An antibody Fv against a DUF1905 protein, substitution by substitution

Target, a DUF1905 domain-containing protein from Alphaproteobacteria: MTDLTLEFTAVLWASAGPGAWYFLTLPADSAAQIRFFRQRHPGFGTLRVTATLGGSRWATSLFPDKASGSFFLPVKADVRRREGLHPGIEATVSLTLSL

Starting antibody, heavy and light variable domains: VH: QVQLVQSGAEVKKPGSSVKVSCKASGYTFSNYSIHWVRQAPGQGLEWIGYIIIILGSAEYNQKFKDKATITADESTNTAYMELSSLRSEDTAVYYCARYLVNRSYWGQGTLVTVSS VL: DIQMTQSPSTLSASVGDRVTITCSASSSVDTVHWYQQKPGKAPKLLIYTTSKLASGVPARFSGSGSGTEFTLTISSLQPDDFATYYCHQYYNNQYTFGQGTKVEVK

Folding the sequences together gives this model.
Amino acid sequence: MTDLTLEFTAVLWASAGPGAWYFLTLPADSAAQIRFFRQRHPGFGTLRVTATLGGSRWATSLFPDKASGSFFLPVKADVRRREGLHPGIEATVSLTLSL
Amino acid sequence: QVQLVQSGAEVKKPGSSVKVSCKASGYTFSNYSIHWVRQAPGQGLEWIGYIIIILGSAEYNQKFKDKATITADESTNTAYMELSSLRSEDTAVYYCARYLVNRSYWGQGTLVTVSS
Amino acid sequence: DIQMTQSPSTLSASVGDRVTITCSASSSVDTVHWYQQKPGKAPKLLIYTTSKLASGVPARFSGSGSGTEFTLTISSLQPDDFATYYCHQYYNNQYTFGQGTKVEVK
Repeated sequence: MTDLTLEFTAVLWASAGPGAWYFLTLPADSAAQIRFFRQRHPGFGTLRVTATLGGSRWATSLFPDKASGSFFLPVKADVRRREGLHPGIEATVSLTLSL
Repeated sequence: QVQLVQSGAEVKKPGSSVKVSCKASGYTFSNYSIHWVRQAPGQGLEWIGYIIIILGSAEYNQKFKDKATITADESTNTAYMELSSLRSEDTAVYYCARYLVNRSYWGQGTLVTVSS
Repeated sequence: DIQMTQSPSTLSASVGDRVTITCSASSSVDTVHWYQQKPGKAPKLLIYTTSKLASGVPARFSGSGSGTEFTLTISSLQPDDFATYYCHQYYNNQYTFGQGTKVEVK
């Protein structure tokens, strides 16, 4: 079983409109690690991750962004409320991707 | 290590504009955001808005939506806040800041004085 | 928009006193944050997420509350604690500060 573990800090942002999604954009170096990991494991189809942010830990999937070559990490409402996250605030996250 | 260094004090006439700069160092500027906050003499803090650098998008306090323009130049690691149509009520110290969950970093402040 | 009203606006106290500052929101908010500011200096984060101490903040500071009512408490005031204190919150794309509470020497 091969895991990729990485840590990054990013700013929370909200998509436009009602029912907004809330994301952290992975920094370029973190995105590059994920792209390299996917390249070495061509059967790896999902971008499922376990995220840890402050005292919160949850499973989710990364959203690839073709324009930047990066990924968006969605942050659900109960995590944002527990951790005091709002758009414009920076948070540090640990991600684990498993084959 | 993390530093936010702002441009110097400005004296302006009513009706003019001002552009305050905030130069960042000690971190990767493009990955984060910059908030702007002002404080009139003897008054409290007032949030103006922020820019998320990687997105190039700014959000504003509704009070400042038609008055302030927040921008950034990634090549110089510098954020800017421009105020237009200055009035005497805009006399204040203007701060730039980074907000983290459990910490904040602030510039030294820039006094903008608007007087005829 | 949510208005944040602090009470009192000014508070006179002596070293060793227990100090309590209240922040009232015009409608319910999830959390508030508390900042300390000394004359001529930028604000400094004290309490985040209502009750958690920011890095390097002494244990004599505490925060509590929920809904519309939040408090900052200094259990035993020290000379370094004479300052102005602000509550700060986020709701619906707006960050707002309370008007401030000045804690001054009696």

The site centres on a target loop, Gly84 to Pro87, and the strand that follows, Gly88 to Thr92. It is flanked by a helix carrying Arg81 to Glu83, the strand from Thr9 to Trp13, and Thr25 to Pro27. Antibody residues carry the prefix H: (heavy) or L: (light), and target residues have none. Numbering is sequential along each chain. All structures and binding effects here are computed, not measured. Each design is built on, and compared with, the best so far, called the working design.

We begin in CDR-H2 with H:I54Q + H:L55V. H:Ile54 only grazes Thr25, and H:Leu55 rests against Trp13. Predicted affinity turns out higher, so this becomes the working design. The valine loses Trp13, but the glutamine lies against Thr25 and hydrogen-bonds to its backbone, a plausible source of the gain. The light chain also gives up an Ile89 contact and picks up others: L:His33 with His86, L:Thr49 with Gly84 and L:Lys52 with Arg82.

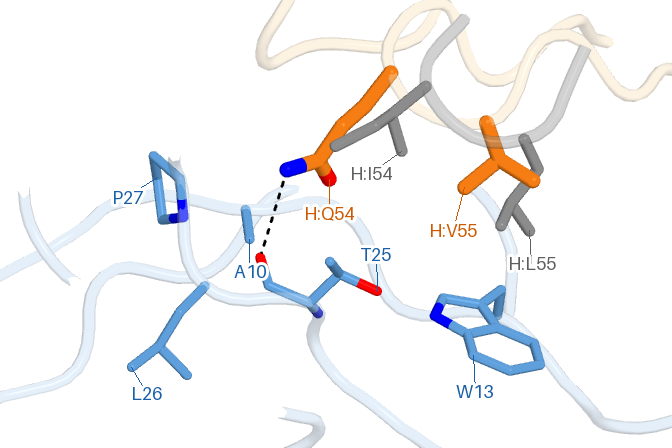
H:I54Q + H:L55V near Trp13 and Thr25, with old side chains gray, new ones orange and target residues blue. In every panel, a dashed line is a polar contact in that particular model; the text goes by what most predictions agree on, which may be fewer bonds.

Next comes H:H35Y + L:Y90R. H:His35 in CDR-H1 hydrogen-bonds to the Gly88 backbone, while L:Tyr90 in CDR-L3 lies against His86 and Pro87. For binding, the pair is predicted to be strongly detrimental, and it is dropped. No reliable complex emerges. Crowding at Gly88 or a charge replacing a packed ring could each be responsible.

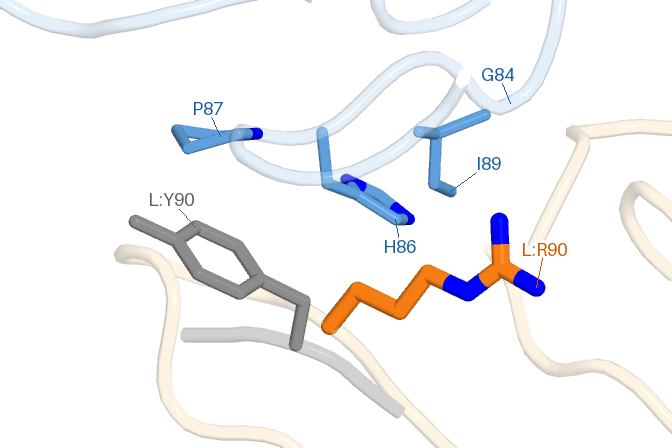
L:Y90R overlaid on the working design's pose, near His86, Pro87 and Ile89.

H:Y99T alters a CDR-H3 residue that touches Ile89 and forms a backbone-to-backbone hydrogen bond with Glu90. The variant is expected to bind worse, so tyrosine stays. Threonine keeps both interactions, though H:Asn31 loses Pro27. A small, partly polar side chain may cover the hydrophobic Ile89 less well.

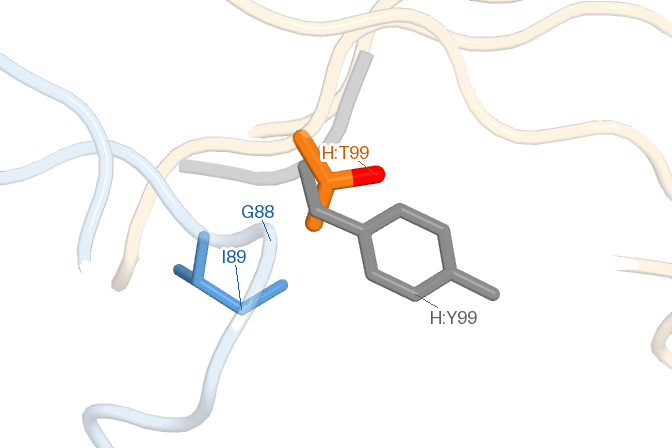
H:Y99T beside Gly88 and Ile89.

H:Y32S + H:S33P + L:T31H changes the first CDR of both chains. H:Tyr32 sits on Thr9 and Glu90, H:Ser33 touches Val11 and bonds to the Gly88 backbone, and L:Thr31 brushes His86. Against the working design, the prediction is far worse, and the set is discarded. The placement is too uncertain to interpret, although losing a ring and constraining the backbone with proline could both disturb CDR-H1.

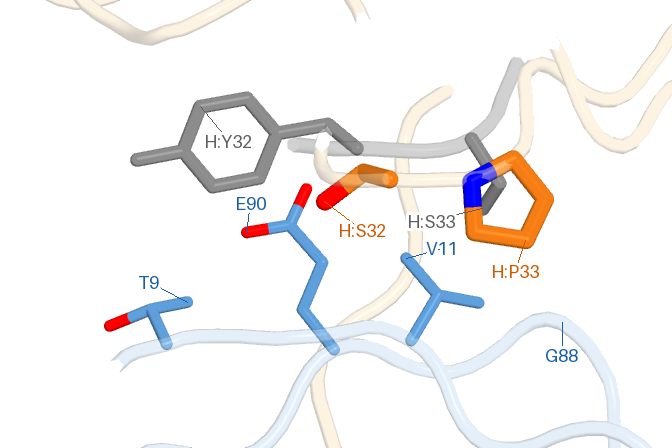
H:Y32S + H:S33P overlaid on the working design's pose, near Thr9, Val11, Gly88 and Glu90.

L:Y90L replaces the ring lying against His86 and Pro87. Computed affinity comes out lower, and the tyrosine is retained. Leucine reaches His86 and Ile89, and its backbone bonds to His86, but it leaves Pro87. The light chain's new contacts with His86, Gly84 and Arg82 also lapse. Aromatic rings stack well on proline, so this one may help seat the whole chain.

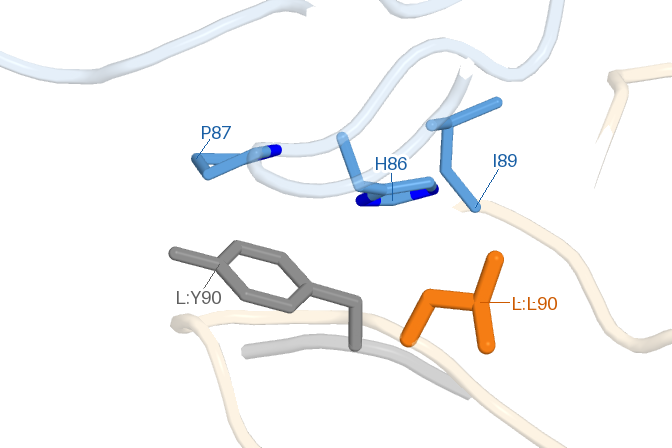
L:Y90L among His86, Pro87 and Ile89.

In H:V101H + L:T49Y + L:Y95V, the original H:Val101 touches Ala91 and pairs backbones with Glu90. L:Thr49 in CDR-L2 bonds to the Gly84 backbone, and L:Tyr95 in CDR-L3 touches His86 and bonds to the Pro87 backbone. The modelled effect is severely detrimental, and nothing is kept. The complex is unresolved; two larger side chains might crowd the site, but no substitution can be singled out.

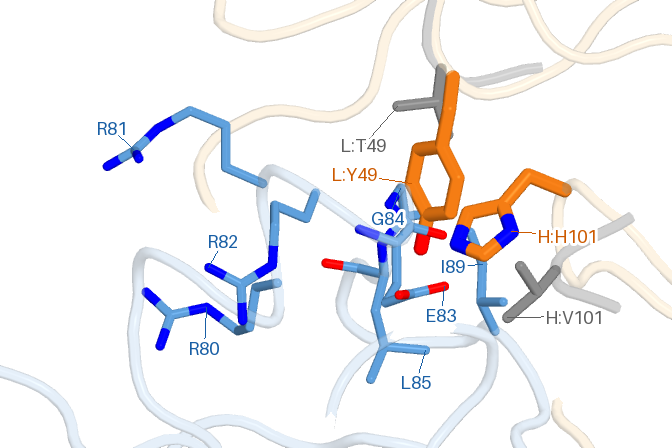
H:V101H + L:T49Y overlaid on the working design's pose, near Arg80 to Leu85 and Ile89.

H:L100A + L:K52V + L:Y95D concerns the leucine resting on Glu90, the lysine bonded to the Arg82 backbone and the tyrosine bonded to Pro87. This variant is predicted to bind much worse and is set aside. It has no dependable pose. Removing a positive charge and adding a negative one may suit a site bearing Glu83 and Glu90 poorly.

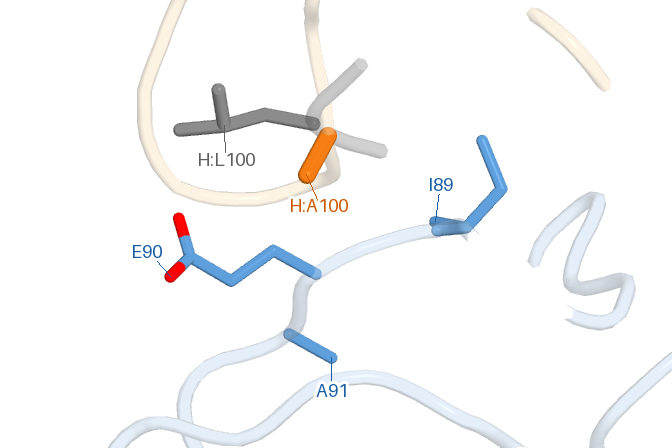
H:L100A beside Ile89, Glu90 and Ala91.

H:Y99L returns to the tyrosine that touches Ile89 and pairs with the Glu90 backbone. The prediction is better than for the working design, which it replaces. Leucine keeps both interactions, while H:Val101 gains Leu85, L:Thr49 shifts to Glu83 and H:Asn31 loses Pro27. Since threonine makes the same contacts at position 99, fit probably matters: leucine offers more nonpolar surface than threonine and less bulk than tyrosine.

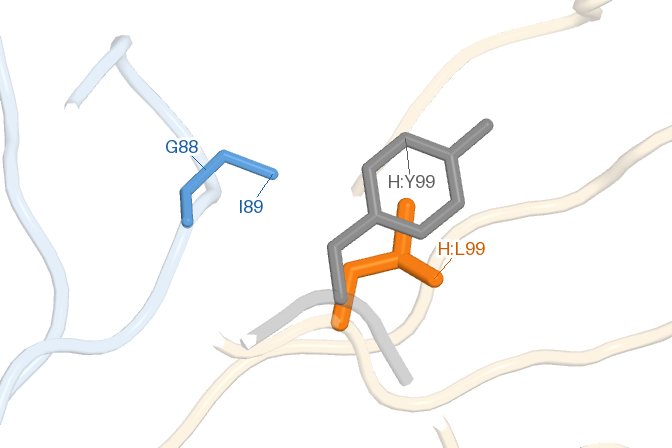
H:Y99L beside Gly88 and Ile89.

H:H35S shortens the residue that lies against Gly88 and bonds to its backbone. Predicted affinity falls steeply, so histidine remains. No credible complex forms. Glycine leaves its backbone exposed, and histidine seems to have the reach and shape to meet it, where serine is probably too short and tyrosine perhaps too long.

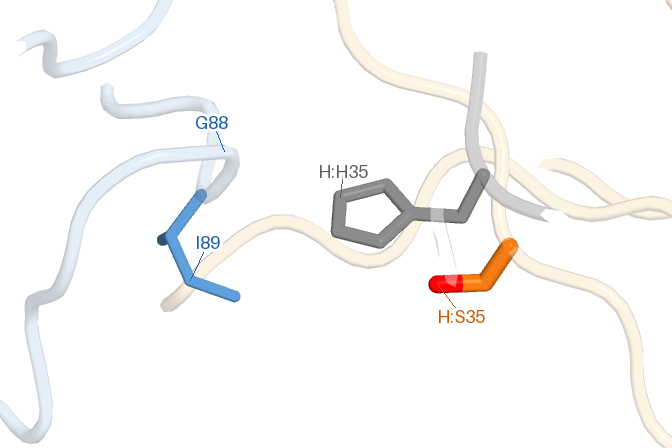
H:H35S near Gly88 and Ile89.

H:S33N + H:L100R exchanges the serine bonded to Gly88 and the leucine on Glu90. The pair is computed to be roughly neutral and is not carried forward. Asparagine touches Val11 and bonds to Gly88 and Glu90, arginine bonds to Thr92, and L:Thr49 loses Glu83. New hydrogen bonds may merely repay the cost of stripping water from polar groups.

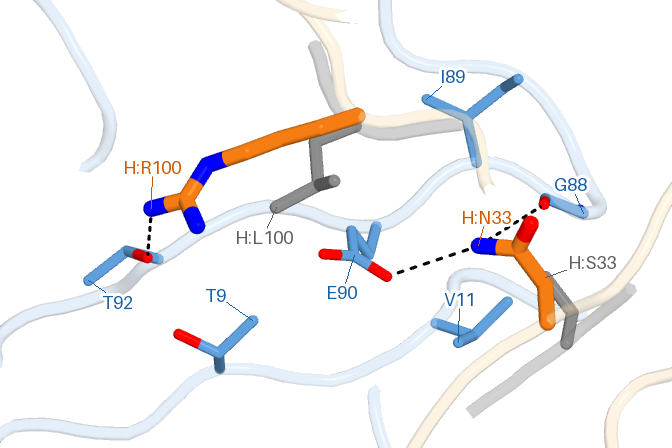
H:S33N + H:L100R near Val11, Gly88, Glu90 and Thr92.

L:Y90K + L:Y95W changes both CDR-L3 tyrosines, the first against His86 and Pro87, the second bonded to Pro87 and touching Ile89. The modelled interface binds far worse, and the pair is dropped. Lysine keeps only His86 and tryptophan only Ile89, so both let go of Pro87. That echoes L:Y90L, though either substitution could contribute.

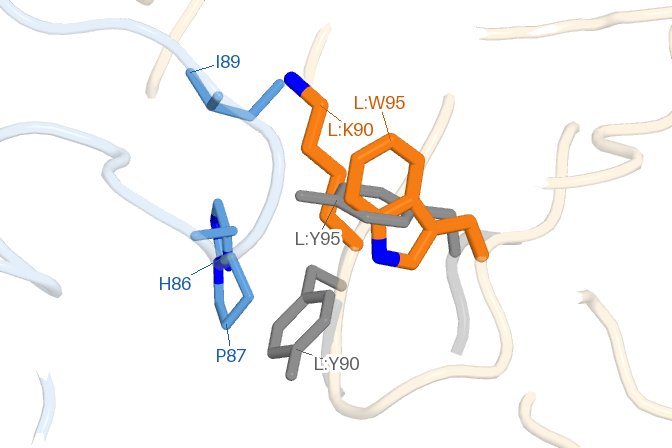
L:Y90K + L:Y95W around His86, Pro87 and Ile89.

H:R98H replaces the CDR-H3 arginine that forms a salt bridge with Glu90. Beside the working design, it is predicted to be much worse, and arginine stays. The antibody no longer docks convincingly. Histidine is shorter and mostly uncharged, so it probably cannot sustain the bridge.

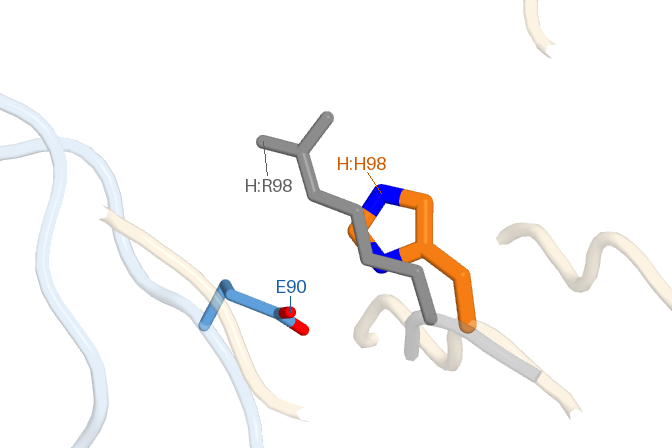
H:R98H near Glu90.

L:Y95L acts alone on the tyrosine that touches Ile89 and bonds to the Pro87 backbone. Expected affinity is about unchanged, and the working design stands. Leucine makes no lasting target contact, but L:Tyr90 now bonds to Pro87. This neighbour may be compensating, which would make L:Tyr95 replaceable.

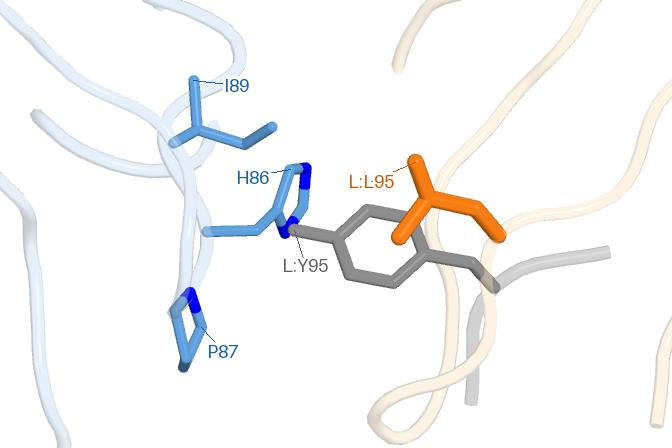
L:Y95L near His86, Pro87 and Ile89.

H:Y50W enlarges the CDR-H2 ring that covers Pro87 and Gly88. For predicted binding it is strongly detrimental, and it is not adopted. There is no trustworthy pose to inspect, but the wider indole may fit poorly against this turn of the target backbone.

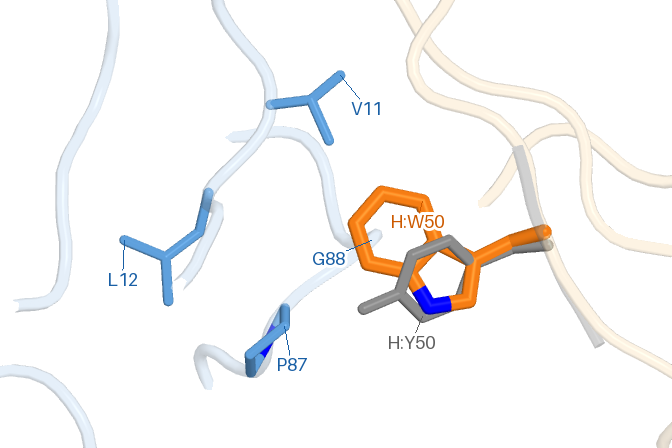
H:Y50W near Val11, Leu12, Pro87 and Gly88.

L:D30P + L:Y95R alters the CDR-L1 aspartate that rests on Arg81 and the tyrosine at Pro87 and Ile89. The variant is expected to bind far worse and is discarded. Its placement is uncertain. Losing an acid beside Arg81, stiffening CDR-L1 and putting a charge near Ile89 are all possible causes.

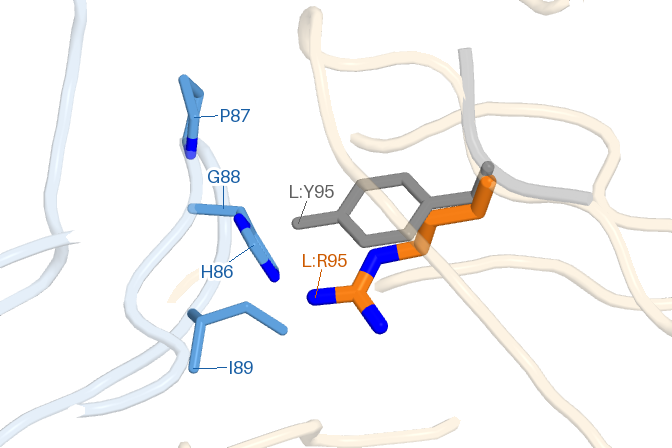
L:Y95R overlaid on the working design's pose, near His86 to Ile89.

H:L100H + L:Y95G replaces the leucine on Glu90 and removes the side chain bonded to Pro87. The prediction roughly matches the working design, which is retained. Histidine touches Glu90 and Ala91 and bonds to Thr92. Glycine has no stable contact, but H:Tyr50 takes up a bond to Pro87, again suggesting compensation. Gains and losses may cancel, as H:Gln54 and L:Tyr90 also give up some packing.

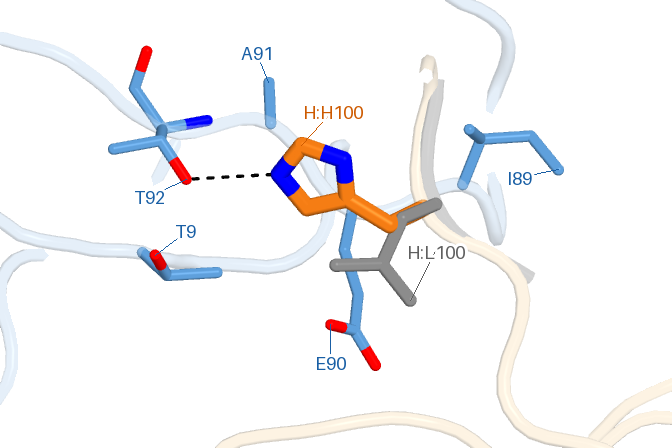
H:L100H near Glu90, Ala91 and Thr92.

H:S33A + H:V55I + H:L100G spans all three heavy-chain CDRs. The serine bonds to Gly88, the valine has no persistent contact, and the leucine rests on Glu90. Computed affinity turns out higher, making this the working design. Alanine trades the hydrogen bond for packing on Val11, isoleucine reaches Trp13, and glycine only skims Ile89 and Glu90. Better hydrophobic packing is a reasonable explanation, though the credit cannot be divided.

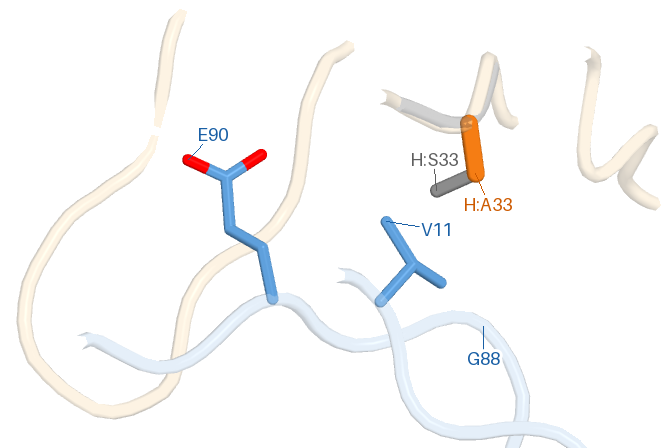
H:S33A near Val11, Gly88 and Glu90.

H:Y50W + H:G100V + L:K52R changes the ring over Pro87 and Gly88, the glycine skimming Ile89 and Glu90, and the lysine that bonds to Arg82 and now forms a salt bridge with Glu83. The modelled effect is strongly detrimental, so none is kept. Tryptophan and arginine preserve their predecessors' contacts and valine touches Glu90, but H:Ile52 loses Trp13 and Gly88, and H:Tyr32 loses Thr9. Tryptophan, unfavorable alone, may be displacing its neighbours.

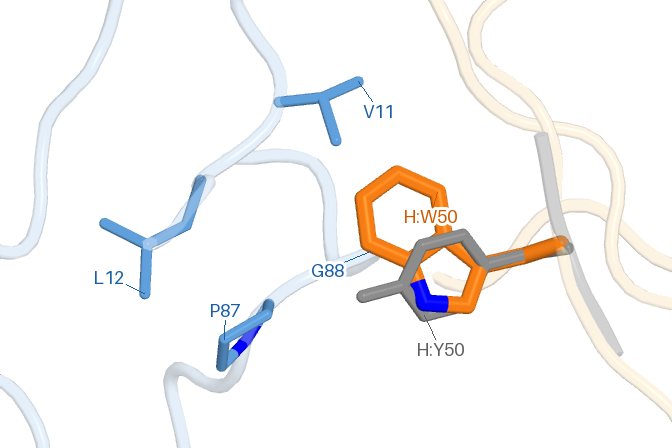
H:Y50W beside Val11, Leu12, Pro87 and Gly88.

The best design overall carries H:S33A + H:I54Q + H:L55I + H:Y99L + H:L100G relative to the start. It is predicted to bind far better, with a confidently modelled interface.

Its sequence: VH: QVQLVQSGAEVKKPGSSVKVSCKASGYTFSNYAIHWVRQAPGQGLEWIGYIIIQIGSAEYNQKFKDKATITADESTNTAYMELSSLRSEDTAVYYCARLGVNRSYWGQGTLVTVSS VL: DIQMTQSPSTLSASVGDRVTITCSASSSVDTVHWYQQKPGKAPKLLIYTTSKLASGVPARFSGSGSGTEFTLTISSLQPDDFATYYCHQYYNNQYTFGQGTKVEVK

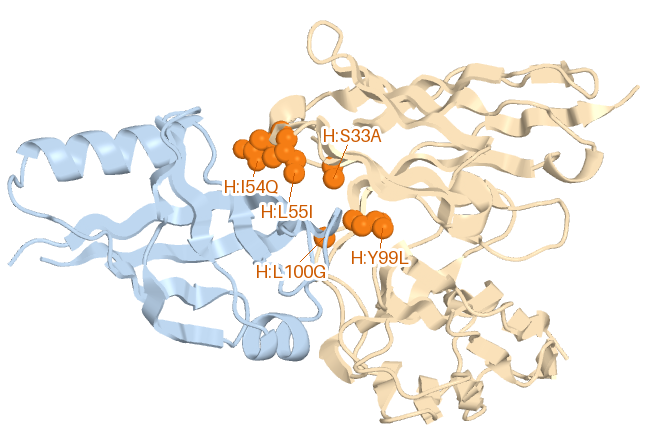
The final complex, with the target pale blue, the antibody pale orange and side chains that differ from the start as orange spheres.

The predictions favor a binder anchored on the target's Pro87 to Glu90. Glu90 calls for arginine at H:98, joined by H:Arg103 in the best design, and for backbone pairing with H:99 and H:101. Gly88 is best met by histidine at H:35, Pro87 by tyrosines at H:50 and L:90, and Ile89 by leucine at H:99.

Around this core, the favored combination has alanine at H:33 against Val11, isoleucine at H:55 against Trp13 and glutamine at H:54 against Thr25, though none is tested alone. H:100 needs no side chain in that setting, and L:95 tolerates leucine.

The predictions argue against shortening H:Arg98 or H:His35, enlarging H:Tyr50, replacing L:Tyr90 or putting a small polar residue at H:99. Prolines in the first CDRs and charges at L:90 or L:95 also deserve caution, although they appear only in combinations. Extra hydrogen bonds toward Thr92 bring no evident predicted gain in the pairs tried.